How does a protein grip a helical surface where a few greasy side chains lie among lysines and glutamates? Covering the greasy ones is favorable, but their charged neighbors need partners to replace any water they lose. This is the problem that a DUF465 domain-containing protein poses for a nanobody.

Target sequence: MNDYINRYQRQYKNALKTYEKLEKVKAEIDFKLKSNPVCSHLHKDLRTVNLDIKITLNEIEHIESHIHQHES

Starting nanobody: EVQLVESGGGLVQPGGSLTLSCAASGSISRFYRLAWYRQAPGKKRELVAEITLRGFTKYMDSVKGRFTISRDNAKNSVYLQMNSLRAEDTAVYYCAAINYGSGDEEEIHWGQGTLVTVSS

Computed backbone of the complex, before any changes:
């Protein structure tokens, strides 16, 4: 039982660290787009990172529902 | 680099209500936990309420049913609605934003605090 919860907590931590990295990458792209708003490479990169963020957020939501069922 | 500024504290009678606000200087969407802590004189700072990235909430037992934490990512703000206030709720309330740093340890970003005094 405790090993089950510990595995979910580790997956949670890893997913959160991935999300934080992706948000930092997104912030860098958004900053570059301010000075170069029509750059096709930056827009392609932005679409890619937004997709990765969405996937990671879905994973986080799934994990949170397992960890926090008793509290919510 | 994020800066947190609390407001809404003050003097209130027992049974009264206050809404605390916490404004961030930047995006709060990346913080996996946002929280309110409080510290009464001579006591350790204690967790009052927290809200996760996806909206799950947790409260200390003594405030359940009276306090509600919420977040508004569009306004980069965190709120604590405090109802049915009691003398024991008197404390400096701190907003906190929590992320993981470069290692496995949590990084906690603190506001400066806002004083709530509940007196008869």
């Amino acid at each position: 039982m405790n090993d089950y919860i510990n595995r979910y907590q580790r997956q949670y931590k890893n997913a959160l660290k991935t999300y934080e990295k992706l948000e930092k990458v997104k912030a860098e792209i958004d900053f570059k787009l301010k000075s170069n708003p029509v750059c096709s490479h930056l827009h392609k990169d932005l679409r890619t990172v937004n997709l990765d963020i969405k996937i990671t957020l879905n994973e986080i939501e799934h994990i949170e529902s397992h960890i926090h069922q008793h509290e919510s | 680099e994020v800066q947190l500024v609390e407001s809404g504290g003050g003097l209130v009678q027992p049974g009264g209500s206050l809404t605390l606000s916490c404004a961030a200087s930047g995006s709060i969407s990346r913080f996996y936990r946002l929280a309110w802590y409080r510290q009464a004189p001579g006591k350790k700072r204690e967790l009052v309420a927290e809200i996760t990235l996806r909206g799950f909430t947790k409260y200390m037992d003594s405030v359940k049913g009276r306090f509600t934490i919420s977040r508004d990512n569009a306004k980069n703000s965190v709120y604590l609605q405090m109802n049915s206030l009691r003398a024991e709720d008197t404390a400096v309330y701190y907003c906190a934003a929590i992320n993981y740093g470069s290692g496995d340890e949590e990084e906690i970003h603190w506001g400066q605090g806002t004083l709530v005094t509940v007196s008869s």

Every structure and outcome here is computed, and none is measured. Numbering runs sequentially along each chain, and CDR1, CDR2 and CDR3 are the nanobody's binding loops. Each mutant is made from, and compared with, the best so far, called the working design. The starting nanobody has no reliable placement on the target, so its contacts are unknown.

## L53R and D104E

What happens when L53R puts a charge in place of a CDR2 leucine, while D104E lengthens a CDR3 acid? The mutant ranks lower. It cannot be placed reliably either, so no contacts explain the drop.

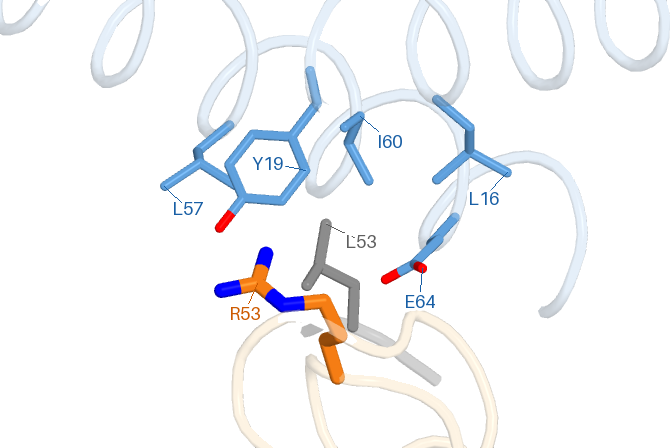
L53R near target Leu16, Tyr19, Leu57 and Ile60, with the old side chain gray, the new one orange and target residues blue. Each close-up shows one of several predicted models, with close polar atoms joined by dashes; a bond that most other predictions lack is treated as absent in the text.

## F56T and G103W

Suppose F56T takes a ring from CDR2 and G103W adds one to CDR3: where does that leave us? The ranking is about the same, and the placement stays uncertain.

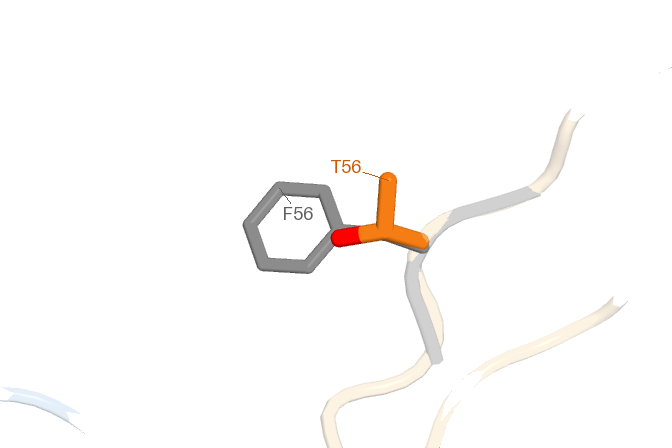
F56T, with the old binder laid onto the new pose and no target residue near enough to draw.

## N99G and Y100F

What about trimming CDR3, with N99G removing a side chain and Y100F a hydroxyl? This mutant scores about level with the working design, still without a settled position.

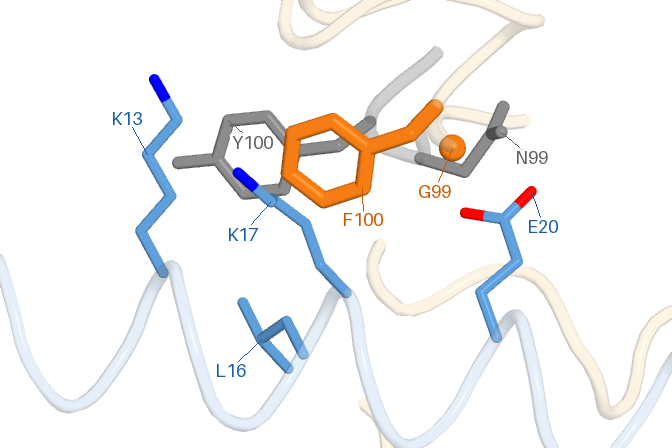
N99G and Y100F near target Lys13, Leu16, Lys17 and Glu20.

## D104E

What does D104E do on its own? The ranking hardly moves. The longer acid seems tolerated, which points to L53R as the cause of the first mutant's drop.

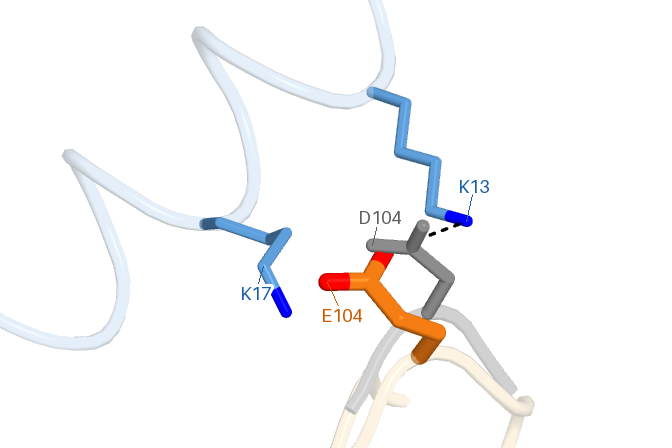
D104E near target Lys13 and Lys17.

## G55R and T57K

Does it matter if G55R and T57K add positive charge to CDR2? Predicted binding is essentially unchanged, and no definite interface emerges despite the target's many acids.

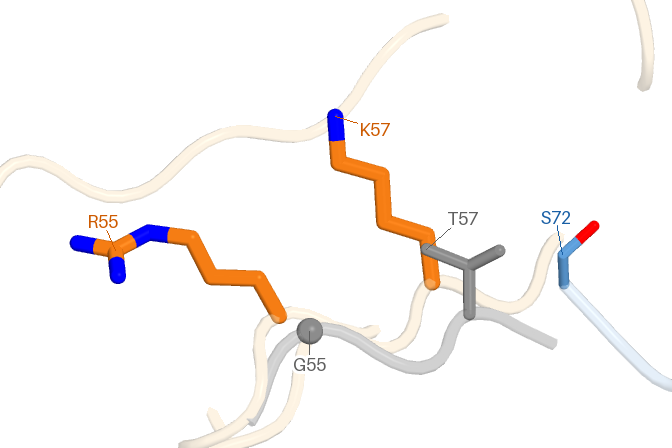
G55R and T57K near target Ser72.

## D104Q

And if D104Q exchanges the CDR3 acid for a neutral amide? The mutant ranks about the same. In this unplaced nanobody, the charge appears to count for little.

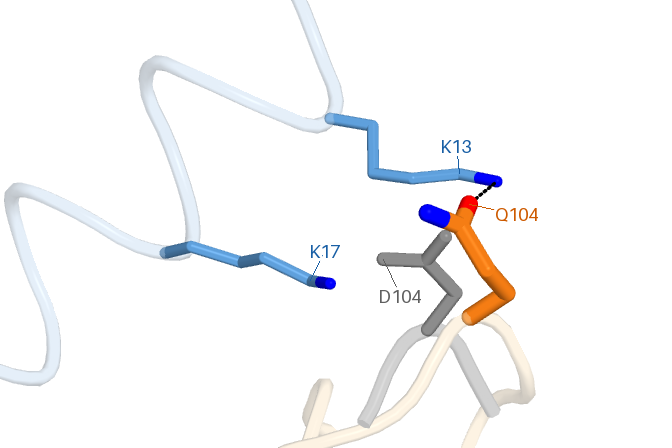
D104Q near target Lys13 and Lys17.

## L53G and Y100F

What follows when L53G removes the CDR2 leucine's side chain alongside Y100F? The mutant is predicted to bind worse. There are no dependable contacts to consult, but Y100F passes harmlessly with N99G, so suspicion falls on position 53.

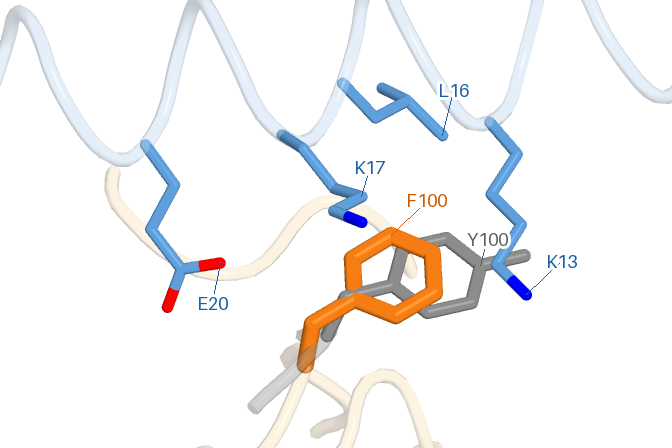
Y100F near target Lys13, Leu16, Lys17 and Glu20.

## Y32W and G55A

How does extra bulk fare, with Y32W enlarging a CDR1 ring and G55A adding a methyl to CDR2? It makes no clear difference, and the starting nanobody remains the working design.

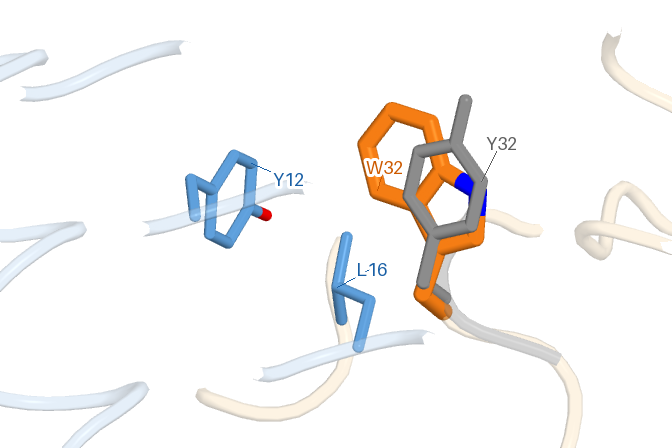
Y32W near target Tyr12 and Leu16.

## T52R and F56Y

What if CDR2 gains a long, positive side chain through T52R and a hydroxyl through F56Y? The mutant ranks higher and becomes the working design.

Now there is an interface to read. Binder Arg52 hydrogen-bonds to target Tyr12, and binder Tyr56 rests against target His68. Reaching these widely separated parts of the target sequence may fix the loop's orientation, though neither substitution can take sole credit.

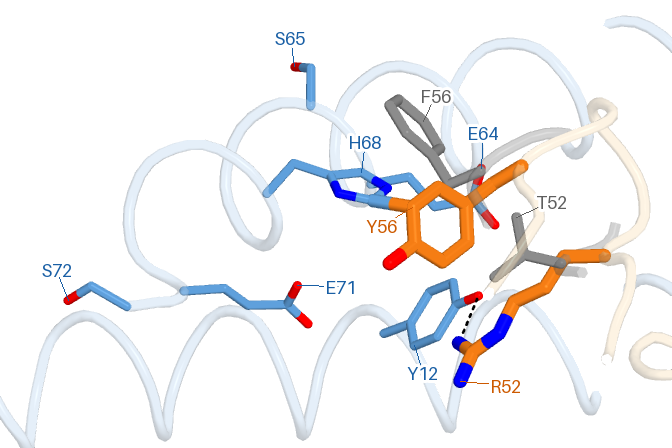
T52R and F56Y near target Tyr12, Glu64, His68 and Glu71.

## R30W, Y56E and Y100R

Binder Arg30 lies against target Glu23 and the like-charged Lys24, Tyr56 against target His68, and Tyr100 across target Lys13, Leu16 and Lys17. What do R30W, Y56E and Y100R do together?

The mutant scores far below the working design and loses its defined placement. Plausibly, two packing rings have given way to misplaced charges: an arginine among target lysines and a glutamate near target acids.

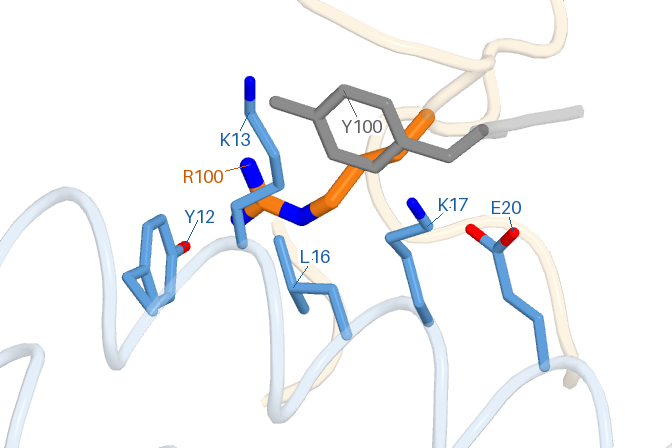
Y100R, laid onto the earlier design's pose, near target Lys13, Leu16 and Lys17.

## L53G and Y100F revisited

Binder Leu53 now nestles against target Tyr19 and Leu57, while binder Tyr100 covers target Lys13, Leu16 and Lys17. How do L53G and Y100F fare here?

The mutant ranks far lower, with no trustworthy placement. Phenylalanine keeps the ring, whereas glycine abandons the hydrophobic contact and loosens the backbone, making L53G the likelier cause.

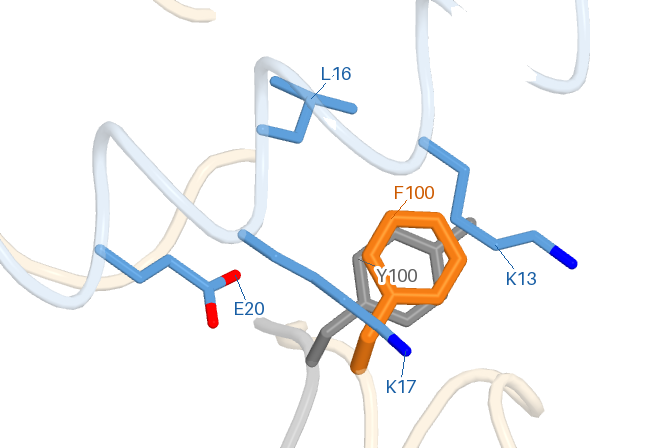
Y100F beside target Lys13, Leu16, Lys17 and Glu20.

## R30N and L53N

R30N removes the binder's charge beside target Glu23 and Lys24, and L53N puts an amide where leucine meets target Tyr19 and Leu57. What should we expect?

The mutant is predicted to bind far worse, and its position becomes uncertain. Asparagine is roughly leucine's shape but polar. Every mutant replacing Leu53 has dropped, suggesting that this patch needs a nonpolar side chain.

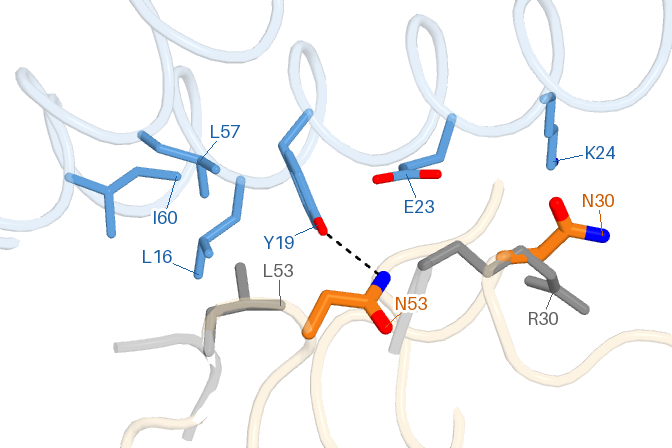
R30N and L53N near target Tyr19, Glu23, Lys24 and Leu57.

## Y32P, R52T and I108T

Binder Tyr32 touches target Leu16, Arg52 hydrogen-bonds to target Tyr12, and Ile108 in CDR3 makes no lasting contact. Where do Y32P, R52T and I108T lead?

The mutant scores below the working design and cannot be placed with confidence. Losing the arginine's hydrogen bond is a reasonable explanation, but the three substitutions are not separated.

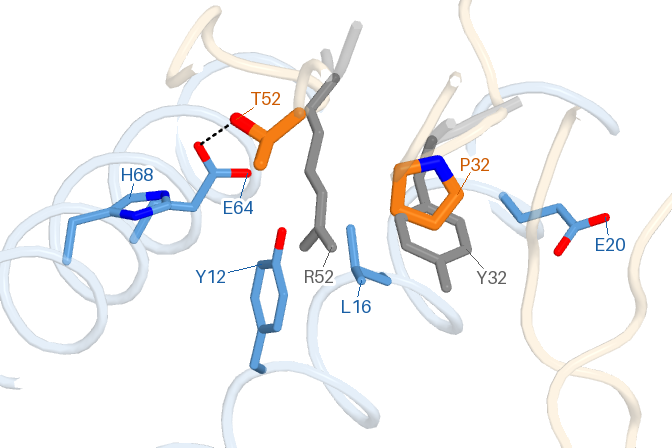
R52T and Y32P near target Tyr12, Leu16, Glu64 and His68.

## S29K and R54Q

In CDR1, Ser29 makes a backbone hydrogen bond to target Tyr19. In CDR2, Arg54 lies along target Leu57 and forms a salt bridge with target Glu61. What comes of moving a positive charge between the loops with S29K and R54Q?

The mutant is predicted to bind better, and both substitutions are carried forward. Lys29 only grazes target Tyr19 and Glu23. Gln54 hydrogen-bonds to the backbone of target Leu57 and contacts target Ile60, Glu61 and Glu64, bonding to the last through its own backbone.

Elsewhere, binder Arg52 gains contact with target Glu64 and a salt bridge to target Glu71, although binder Glu50 also comes near Glu71. Binder Arg30 and Tyr100 release target Glu23 and Lys17, respectively. The gain may therefore reflect a resettling of the whole interface.

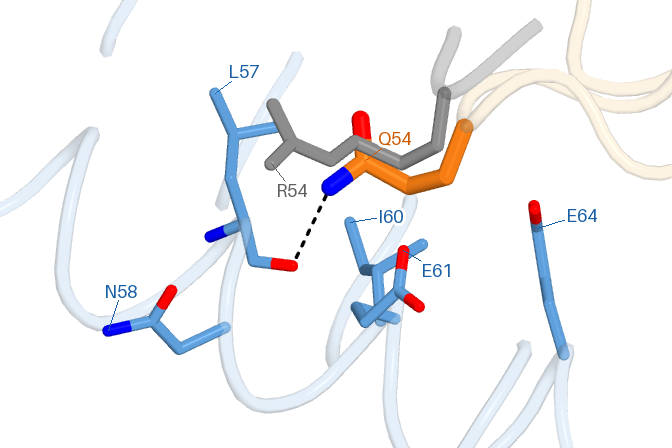
R54Q near target Leu57, Ile60, Glu61 and Glu64.

## Q54R, N99R and S102D

Binder Gln54 sits along the target helix from Leu57 to Glu64. In CDR3, Asn99 has no steady partner and Ser102 just brushes target Lys17. What happens when Q54R, N99R and S102D make all three charged?

The mutant scores above the working design and replaces it. Arg54 recovers its salt bridge to target Glu61 and keeps the backbone bond to target Glu64, though binder Tyr56 loses a hydrogen bond to Glu61. Arg99 pairs with target Glu20, while Asp102 still only skims target Lys17. The added salt bridges probably help, but their shares are unknown.

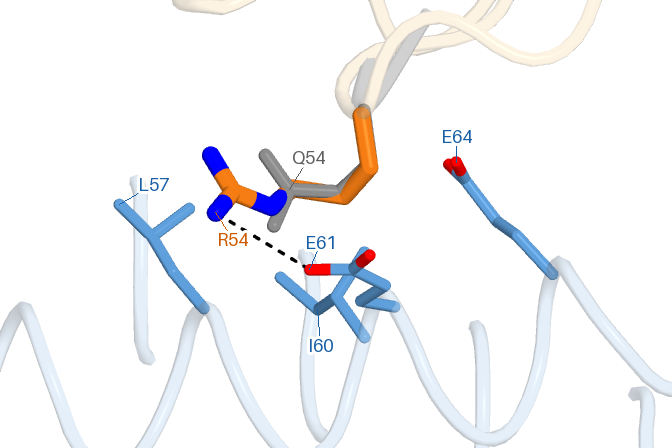
Q54R near target Leu57, Ile60, Glu61 and Glu64.

## Y32P

Binder Tyr32 now leans on target Tyr12 and Leu16. What does Y32P do by itself?

It ranks higher and joins the working design. Pro32 keeps the contact with target Leu16, binder Tyr100 reaches target Tyr12, and binder Lys58 gains a salt bridge to target Glu71, while binder Lys29 slips off target Tyr19. The compact, rigid proline may let neighboring loops settle closer. Its earlier appearance, with R52T and I108T on another background, shows how poorly a group's result can describe one member.

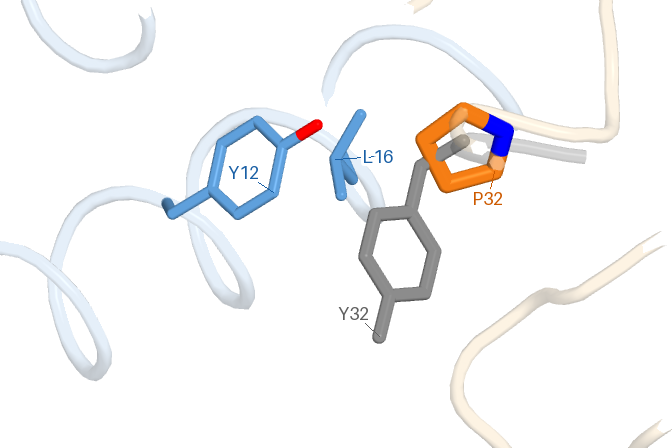
Y32P near target Tyr12 and Leu16.

## P32A, Y100M and D104I

Binder Pro32 touches target Leu16, and Tyr100 spans target Tyr12, Lys13 and Leu16. Binder Asp104 rests on target Lys13 and pairs with target Lys17. How do the nonpolar replacements P32A, Y100M and D104I fare?

The mutant ranks far lower. Ala32 touches target Tyr12 and Leu16, but Met100 retains only target Lys13, Ile104 finds no stable partner, and binder Lys58 loses target Glu71. New backbone hydrogen bonds from binder Asp102 and Gly103 to target Lys13 apparently cannot repay the lost packing and salt bridges.

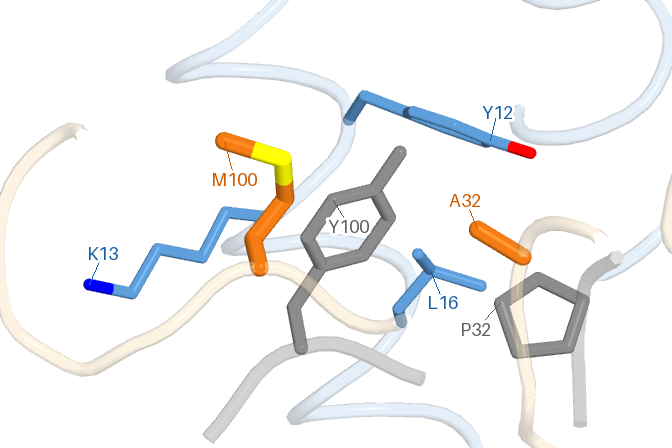
Y100M and P32A near target Tyr12, Lys13 and Leu16.

## R99Y, Y100W and D104Y

Binder Arg99 and Asp104 pair with target Glu20 and Lys17, respectively, and Tyr100 covers target Tyr12, Lys13 and Leu16. What if R99Y, Y100W and D104Y put large rings at all three?

The mutant is predicted to bind far worse. Trp100 keeps the same partners, but Tyr99 has no consistent contact and Tyr104 merely rests on target Lys13. Both salt bridges vanish, as does binder Lys58's to target Glu71. Aromatic bulk seems a poor substitute for matched charges here.

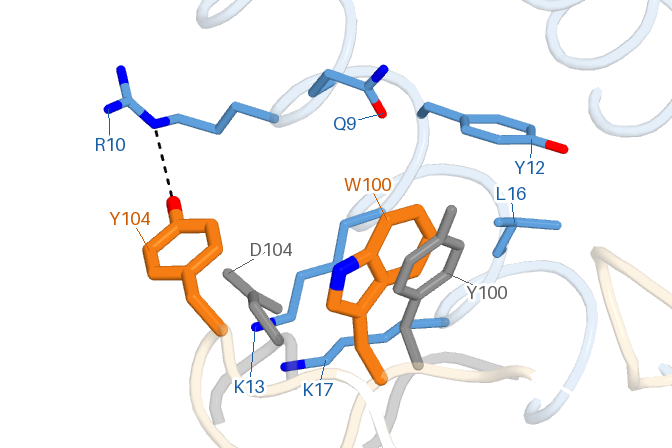
Y100W and D104Y near target Tyr12, Lys13, Leu16 and Lys17.

## What the target asks for

The best design is the Y32P mutant, which ranks far above the start and has a confidently predicted interface. It carries S29K, Y32P, T52R, F56Y, N99R and S102D, with position 54 back at arginine.

Final sequence: EVQLVESGGGLVQPGGSLTLSCAASGSIKRFPRLAWYRQAPGKKRELVAEIRLRGYTKYMDSVKGRFTISRDNAKNSVYLQMNSLRAEDTAVYYCAAIRYGDGDEEEIHWGQGTLVTVSS

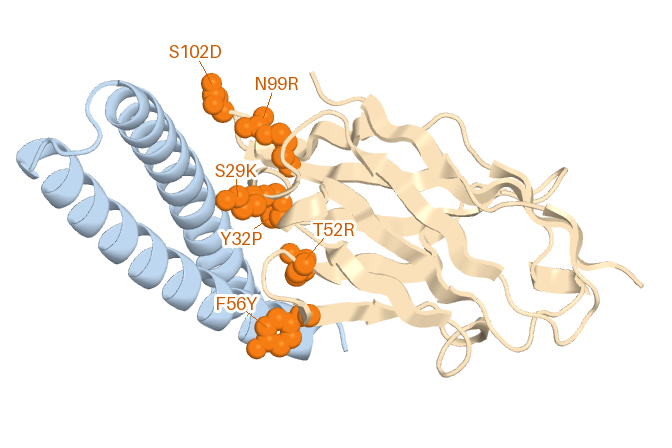
The final complex, with the target pale blue, the binder pale orange and side chains that differ from the start as orange spheres.

The predictions favor nonpolar packing bordered by complementary charges. For packing, they favor aliphatic Leu53 against target Tyr19 and Ile60, compact Pro32 on target Leu16, aromatic Tyr100 across target Tyr12, Lys13 and Leu16, and aromatic Tyr56 against target Glu64, Ser65 and His68.

Around these, they favor long, positive binder side chains: Lys29 for target Glu23, Arg99 for target Glu20, Arg54 for target Glu61, and Arg52 and Lys58 for target Glu71, with Arg52 also bonding to target Tyr12. Glutamine is workable at position 54 too. Target Lys17 takes an acid, binder Asp104, along with a backbone hydrogen bond from binder Asp102.

What should be avoided? Although most of the evidence comes from combined substitutions, the predictions argue against glycine or polar residues at binder position 53, charges in place of the rings at 56 and 100, and hydrophobic bulk in place of the salt bridges at 99 and 104.